Engineer: The target is the HTH-type transcriptional regulator ytfH: MAMQTAEKTPRDDPPGPWDRPADEPCPIRDVLDRIGDQWSMLVLSALWEGTKRFNELGRQIGDISKQMLSRTLRRLEQDGFVRRTVYAEVPPRVEYELTDLGRSFMVPMRALVVWADDNHAAIRAARDSYEG

The starting minibinder is: MSEKQKLFKEQLESLVEYIEMVRKEKEENGEEVDKLNEEQRDQITETVALIIWIHSDEQVHELLSMFDDEDVSLDKVYDKALEILRAQ

Folding the sequences together gives this model.
Amino acid sequence: MAMQTAEKTPRDDPPGPWDRPADEPCPIRDVLDRIGDQWSMLVLSALWEGTKRFNELGRQIGDISKQMLSRTLRRLEQDGFVRRTVYAEVPPRVEYELTDLGRSFMVPMRALVVWADDNHAAIRAARDSYEG
Amino acid sequence: MSEKQKLFKEQLESLVEYIEMVRKEKEENGEEVDKLNEEQRDQITETVALIIWIHSDEQVHELLSMFDDEDVSLDKVYDKALEILRAQ
Repeated sequence: MAMQTAEKTPRDDPPGPWDRPADEPCPIRDVLDRIGDQWSMLVLSALWEGTKRFNELGRQIGDISKQMLSRTLRRLEQDGFVRRTVYAEVPPRVEYELTDLGRSFMVPMRALVVWADDNHAAIRAARDSYEG
Repeated sequence: MSEKQKLFKEQLESLVEYIEMVRKEKEENGEEVDKLNEEQRDQITETVALIIWIHSDEQVHELLSMFDDEDVSLDKVYDKALEILRAQ
């Protein structure tokens, strides 16, 4: 962007997905479809702490299969959230870290985490009382 | 052979060599050959994940998934890695 703040609306509500021109992709739908899963969120959260190796991530998350971790990291790399660095050793060492884009996403994501912590009991109570 | 296929084969060969080294060391030390310690599991799985990144192959994905079992057999890992390499 040539002028970062000139392209943003005031602090009014952003337009809904239905208000976008028909020929433009819906950004929030695309983001949610690509990285809106628990594994993506957990990997990004772990990498917020710093650079990690494959098995460090696996152990920290705990219940992720190795195949799912591999697929999640590849998808996050494809979308520009994670950078992979391969050091030419024998055998090679591979490290993962957040990109600037990945770090910028962590701001809204952490707000969601805090909201979830604050409201989880209410959500559980409603769920437990539901008769469906 | 493309550069990607050459790199895939080279990394797979490196993996097999590492496994062979581990097996030989365990035999020389009188250790249980079929068991992996944490460092060995980590090294193998990291290399397999790199191989998948180079070229996604169903057999290599299967190899990686074997490590969801903490008690994975080194002999079975070795046999699978050799099978994949020999198919190249």

Analyst: All structures and binding effects here are computed predictions, with nothing measured experimentally.

Engineer: Is isoleucine in place of the binder's Trp53 tolerated without loss of affinity?

Analyst: No, predicted affinity falls sharply. Trp53, in helix 2, hydrogen-bonds to target Glu77 and rests against Arg84. With isoleucine, no reliable bound structure emerges, so this design may depend on those contacts.

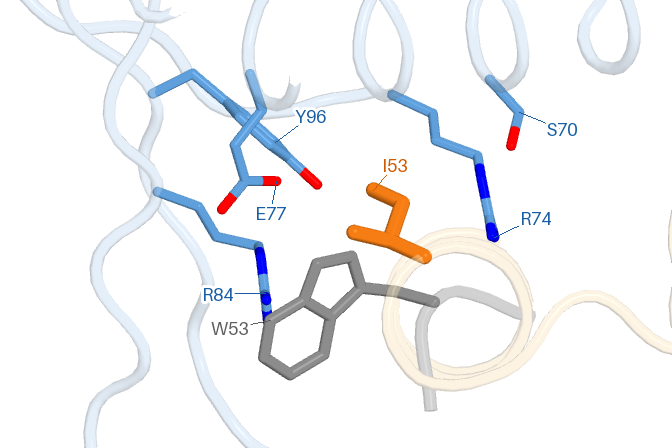
Isoleucine (orange) in place of Trp53 (gray), with target residues including Glu77 and Arg84 in blue. Only one of the repeated predictions is pictured each time, with dashes for its possible hydrogen bonds; only those that persist from model to model count as bonds in the text.

Engineer: True or false: arginine in place of Asp68 would boost affinity.

Analyst: False; modelled affinity drops steeply. Asp68, in helix 3, touches target Ser65 and hydrogen-bonds to the Lys66 backbone. The candidate cannot be placed confidently, perhaps because a long, positive side chain suits that spot poorly.

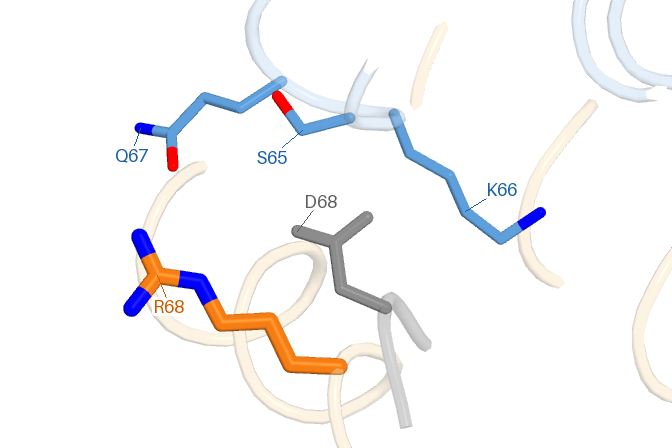
Arginine in place of Asp68, near target Ser65, Lys66 and Gln67.

Engineer: I'm worried tyrosine in place of Trp53, with glutamine in place of Asp68, might wreck binding. Should I be?

Analyst: Yes, binding is predicted to worsen greatly. Both can form hydrogen bonds, but their reach differs from the originals'. With no dependable complex, neither mutation can be singled out.

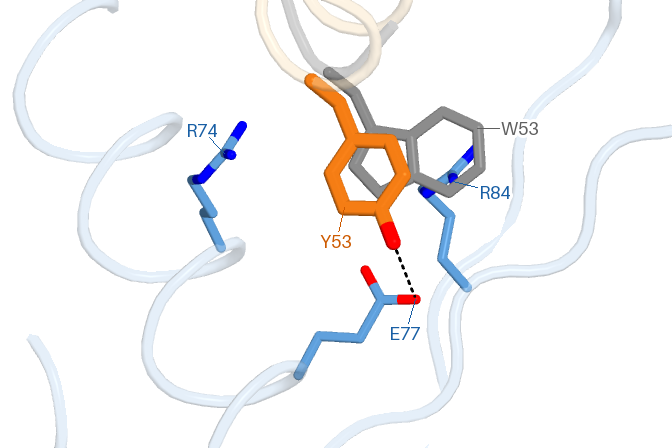
Tyrosine in place of Trp53, near target Arg74, Glu77 and Arg84.

Engineer: Is tyrosine in place of Asp68 tolerated?

Analyst: No, much of the predicted affinity is lost, and the binder's placement becomes uncertain. A bulky ring probably cannot mimic a small carboxylate against the target's Lys66 backbone.

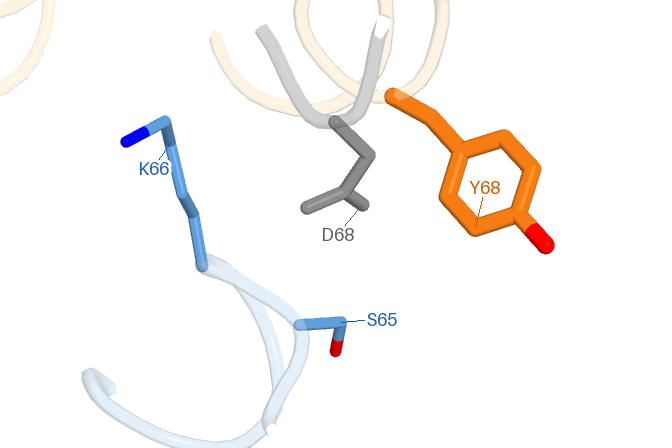
Tyrosine in place of Asp68, near target Ser65 and Lys66.

Engineer: True or false: leucine in place of Ile19, with valine in place of Trp53, would raise affinity.

Analyst: False; computed affinity goes far down, with no clear binding mode. Ile19, in helix 1, has no steady target contact, so I suspect the lost tryptophan, though this candidate doesn't isolate it.

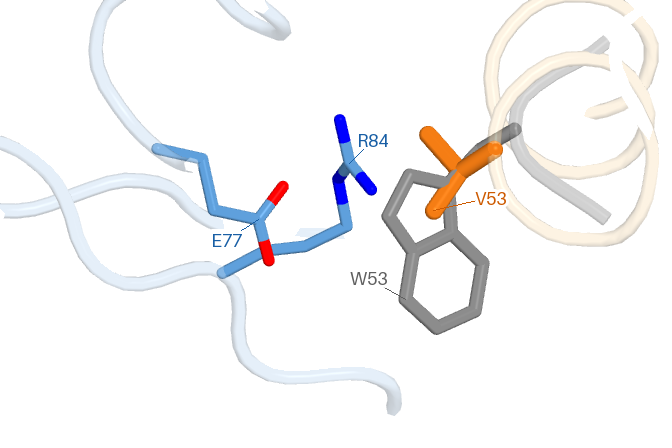
Valine in place of Trp53, near target Glu77 and Arg84.

Engineer: Should I worry about glutamine in place of Asp42, with phenylalanine in place of Leu50?

Analyst: Yes, binding is expected to weaken. From helix 2, Asp42 forms a salt bridge with target Arg59, while Leu50 nestles against target Val86, Pro92 and Val94. Lost charge or added bulk could be responsible, but the new complex is too uncertain to tell.

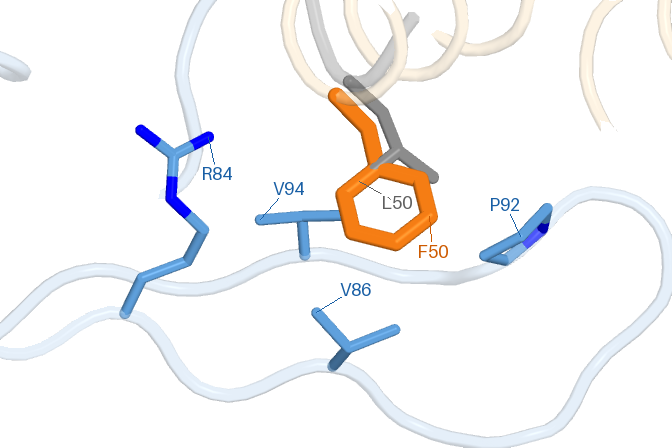
Phenylalanine in place of Leu50, near target Val86, Pro92 and Val94.

Engineer: Is isoleucine in place of Leu50 tolerated without loss of affinity?

Analyst: No, the predicted loss is large, and the binder finds no convincing position. Isoleucine is just as large and hydrophobic but branches nearer the backbone, suggesting that shape matters here.

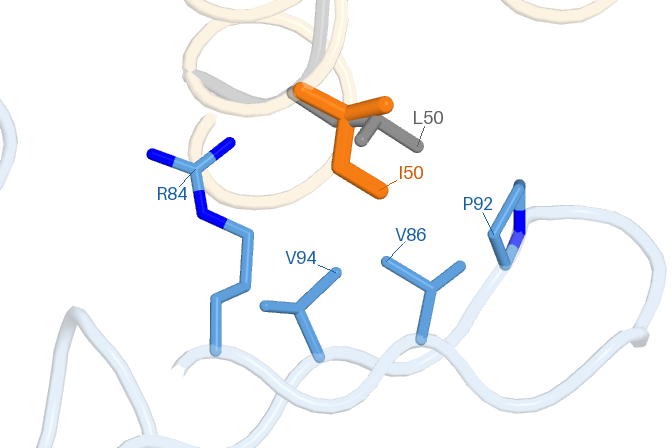
Isoleucine in place of Leu50, near target Val86, Pro92 and Val94.

Engineer: True or false: phenylalanine in place of Tyr18 would boost affinity.

Analyst: True, predicted affinity goes up. Tyr18, in helix 1, makes no consistent target contact, whereas phenylalanine lies against target Pro91. Dropping the hydroxyl may help the ring settle on that nonpolar loop residue. Binder Ile52 also gains a backbone hydrogen bond with target Arg74. This candidate becomes the reference, the design to build on and compare against.

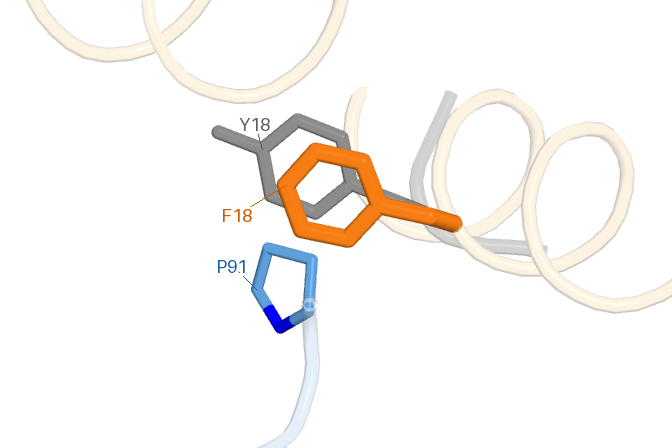
Phenylalanine in place of Tyr18, near target Pro91.

Engineer: I'm worried phenylalanine in place of Thr47 might wreck binding. Should I be?

Analyst: No, it is predicted to enhance it. Thr47, in helix 2, only grazes target Pro91 and Pro92. Phenylalanine presses against both, plausibly burying more nonpolar surface, and binder Leu64 now meets target Phe54. Phe47 joins the reference.

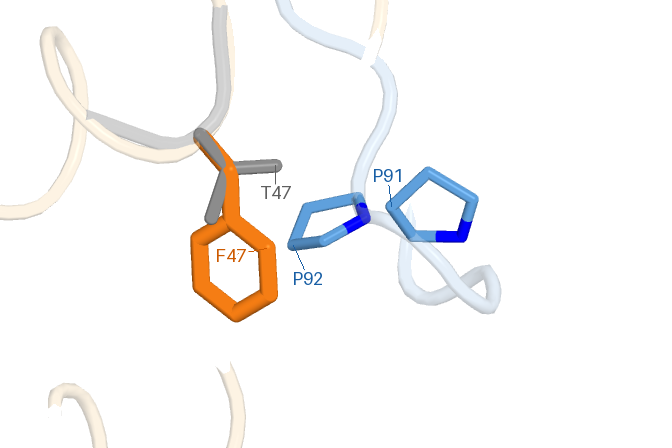
Phenylalanine in place of Thr47, near target Pro91 and Pro92.

Engineer: Are aspartate in place of Leu50 and glutamine in place of Ile52 tolerated together?

Analyst: No, modelled affinity falls heavily. Asp50 gains a salt bridge with target Arg84 and keeps Val94, but gives up Val86 and Pro92. Gln52 loses the backbone hydrogen bond with target Arg74. Despite new contacts elsewhere, putting a charge on a hydrophobic patch may cost too much, though either mutation could contribute.

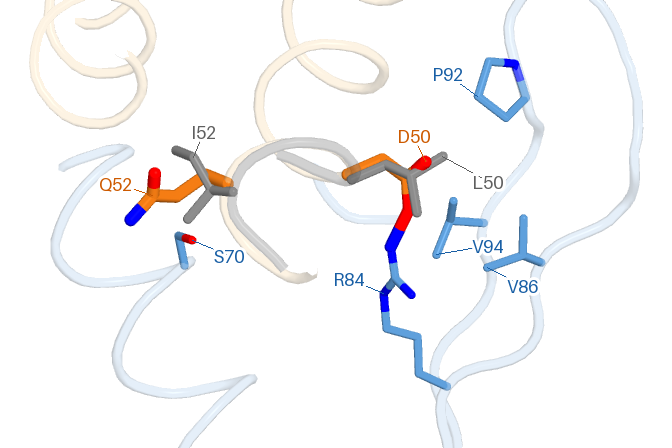
Aspartate in place of Leu50 and glutamine in place of Ile52, near target Ser70, Arg84, Val86, Pro92 and Val94.

Engineer: True or false: tyrosine in place of Phe18, with aspartate in place of Glu46, would improve affinity.

Analyst: False; predicted affinity goes down. Glu46, in helix 2, pairs with target Arg53, touches Val94 and hydrogen-bonds to its backbone. The shorter aspartate keeps only the salt bridge. Tyr18 still touches target Pro91, but reverses an earlier gain, so both may matter.

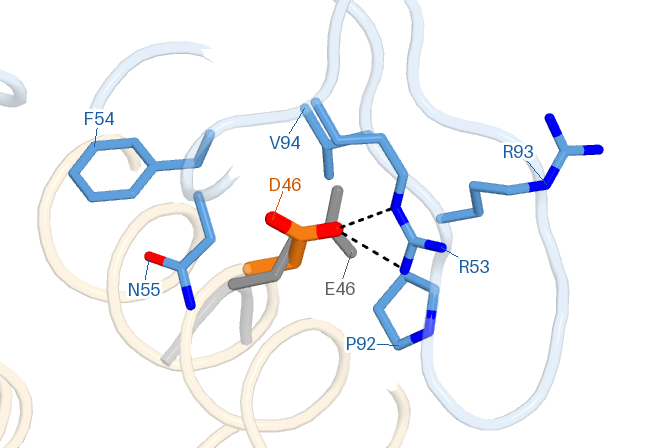
Aspartate in place of Glu46, with target residues including Arg53 and Val94.

Engineer: Should I worry about tyrosine in place of Ile52, with alanine in place of His61?

Analyst: No, binding is expected to strengthen. Tyr52 trades the backbone hydrogen bond with target Arg74 for packing along the target helix at Gln67 and Ser70, while binder Ser56 now hydrogen-bonds to Arg74. Ala61, in helix 3, touches target Gln67 as histidine did. The ring's broader coverage may help, but the effects aren't separable. Both enter the reference.

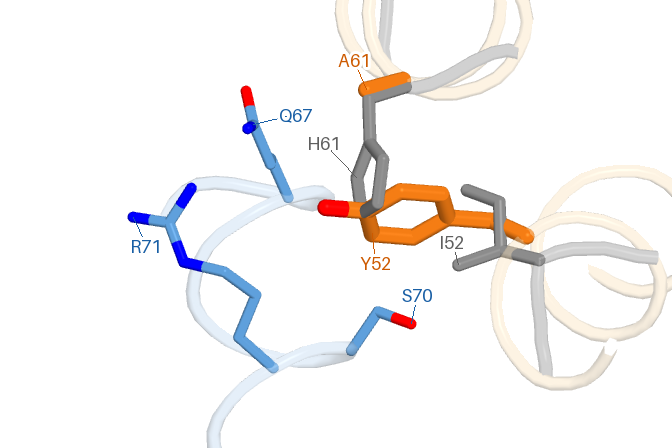
Tyrosine in place of Ile52 and alanine in place of His61, near target Gln67, Ser70 and Arg71.

Engineer: Is histidine in place of Asp42 tolerated?

Analyst: No, computed affinity declines. Histidine keeps the packing and backbone hydrogen bond with target Asn55 but loses the Arg59 salt bridge, which suggests the negative charge is useful.

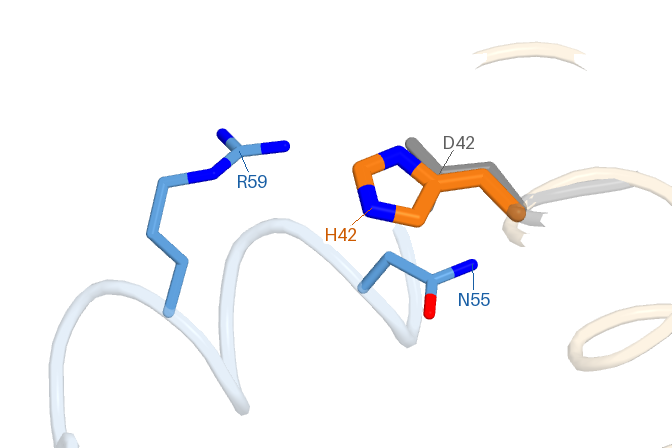
Histidine in place of Asp42, near target Asn55 and Arg59.

Engineer: True or false: glutamine in place of the binder's Ser65, with leucine in place of Asp68, would boost affinity.

Analyst: False; predicted affinity plunges. Binder Ser65 hydrogen-bonds to target Gln67, and Asp68 to the target's Lys66 backbone, whereas their replacements merely brush the surface. Binder Glu46 also loses its hold on target Val94. This fits a need for Asp68 without isolating it.

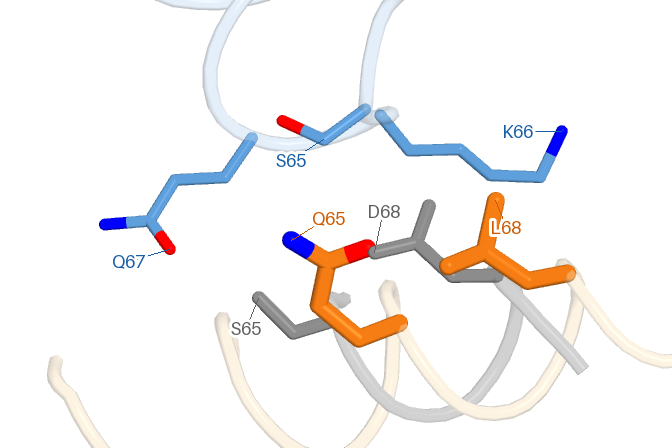
Glutamine in place of binder Ser65 and leucine in place of Asp68, near target Ser65, Lys66 and Gln67.

Engineer: I'm worried isoleucine in place of Trp53 might wreck binding in the current reference. Should I be?

Analyst: No, here it is predicted to improve binding. In this reference, Trp53 leans on target Arg74, Glu77 and Arg84 without its original hydrogen bond to Glu77. Isoleucine fits against target Ser70, Leu73, Arg74 and Tyr96, keeping a backbone hydrogen bond with Arg74. Binder Ile54 adds another, and Leu50 reaches target Arg84, although Glu46 loses its hydrogen bond to target Val94. The intervening mutations may seat the binder so that a compact side chain now suits. Ile53 is kept.

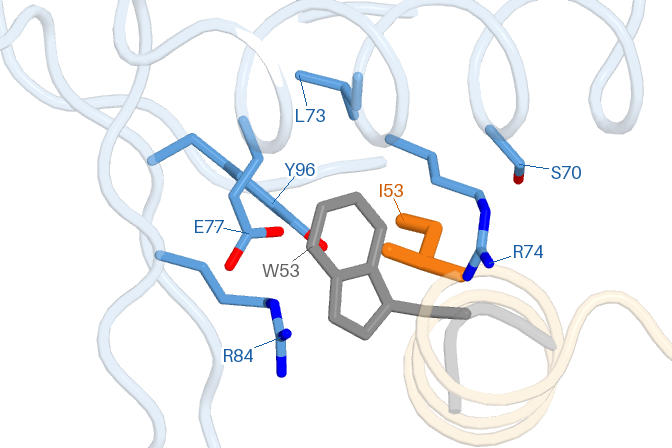
Isoleucine in place of Trp53, with target residues including Ser70, Leu73, Arg74 and Tyr96.

Engineer: Is tyrosine in place of Glu46 tolerated without loss of affinity?

Analyst: No, predicted affinity is far lower, with no trustworthy complex. Glu46 forms a salt bridge with target Arg53 and touches Val94. Tyrosine lacks the charge and may be too bulky.

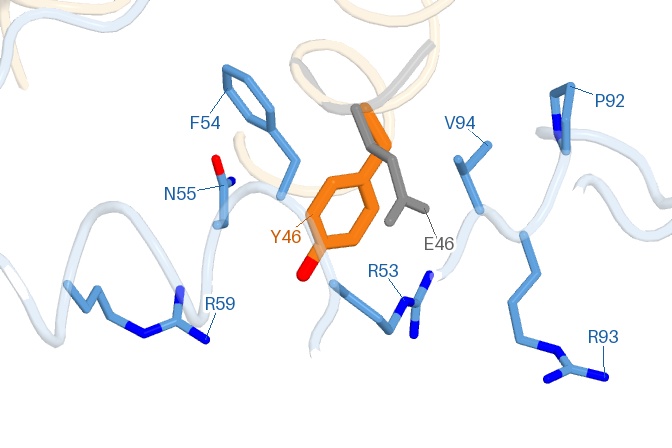
Tyrosine in place of Glu46, with target residues including Arg53 and Val94.

Engineer: Which candidate ranks best overall?

Analyst: The one carrying Phe18, Phe47, Tyr52, Ile53 and Ala61. It is predicted to bind far better than the start, with a confidently modelled interface: MSEKQKLFKEQLESLVEFIEMVRKEKEENGEEVDKLNEEQRDQITEFVALIYIIHSDEQVAELLSMFDDEDVSLDKVYDKALEILRAQ

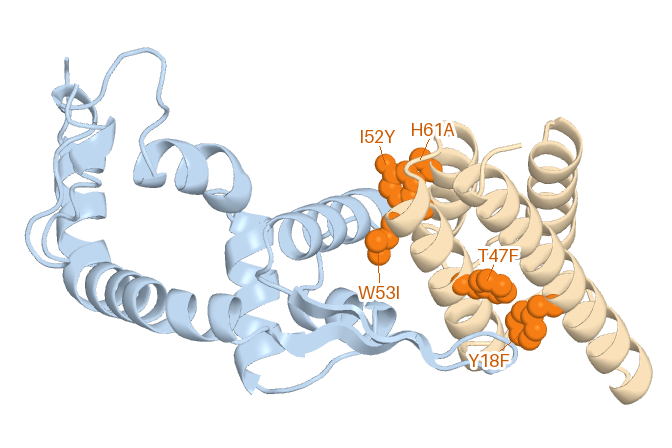
The final complex, with the target pale blue, the binder pale orange and side chains that differ from the start as orange spheres.

Engineer: What does this target want from a binder?

Analyst: The predictions favor an interface carried mainly by helix 2, combining nonpolar packing with well-placed acids. Binder Phe18 and Phe47 cover the target's proline loop, and Leu50 fits against target Val86, Pro92 and Val94. Tyr52, seen only together with Ala61, lies along the target helix. So does Ile53, which is favored with the other retained mutations but strongly disfavored in the starting design.

The preferred acids are Asp42 facing target Arg59, Glu46 facing target Arg53, and Asp68 at the target's Lys66 backbone. The predictions argue against removing those charges or reshaping Leu50, even to isoleucine. Less directly, they also disfavor shortening Glu46 or putting a charge at position 50.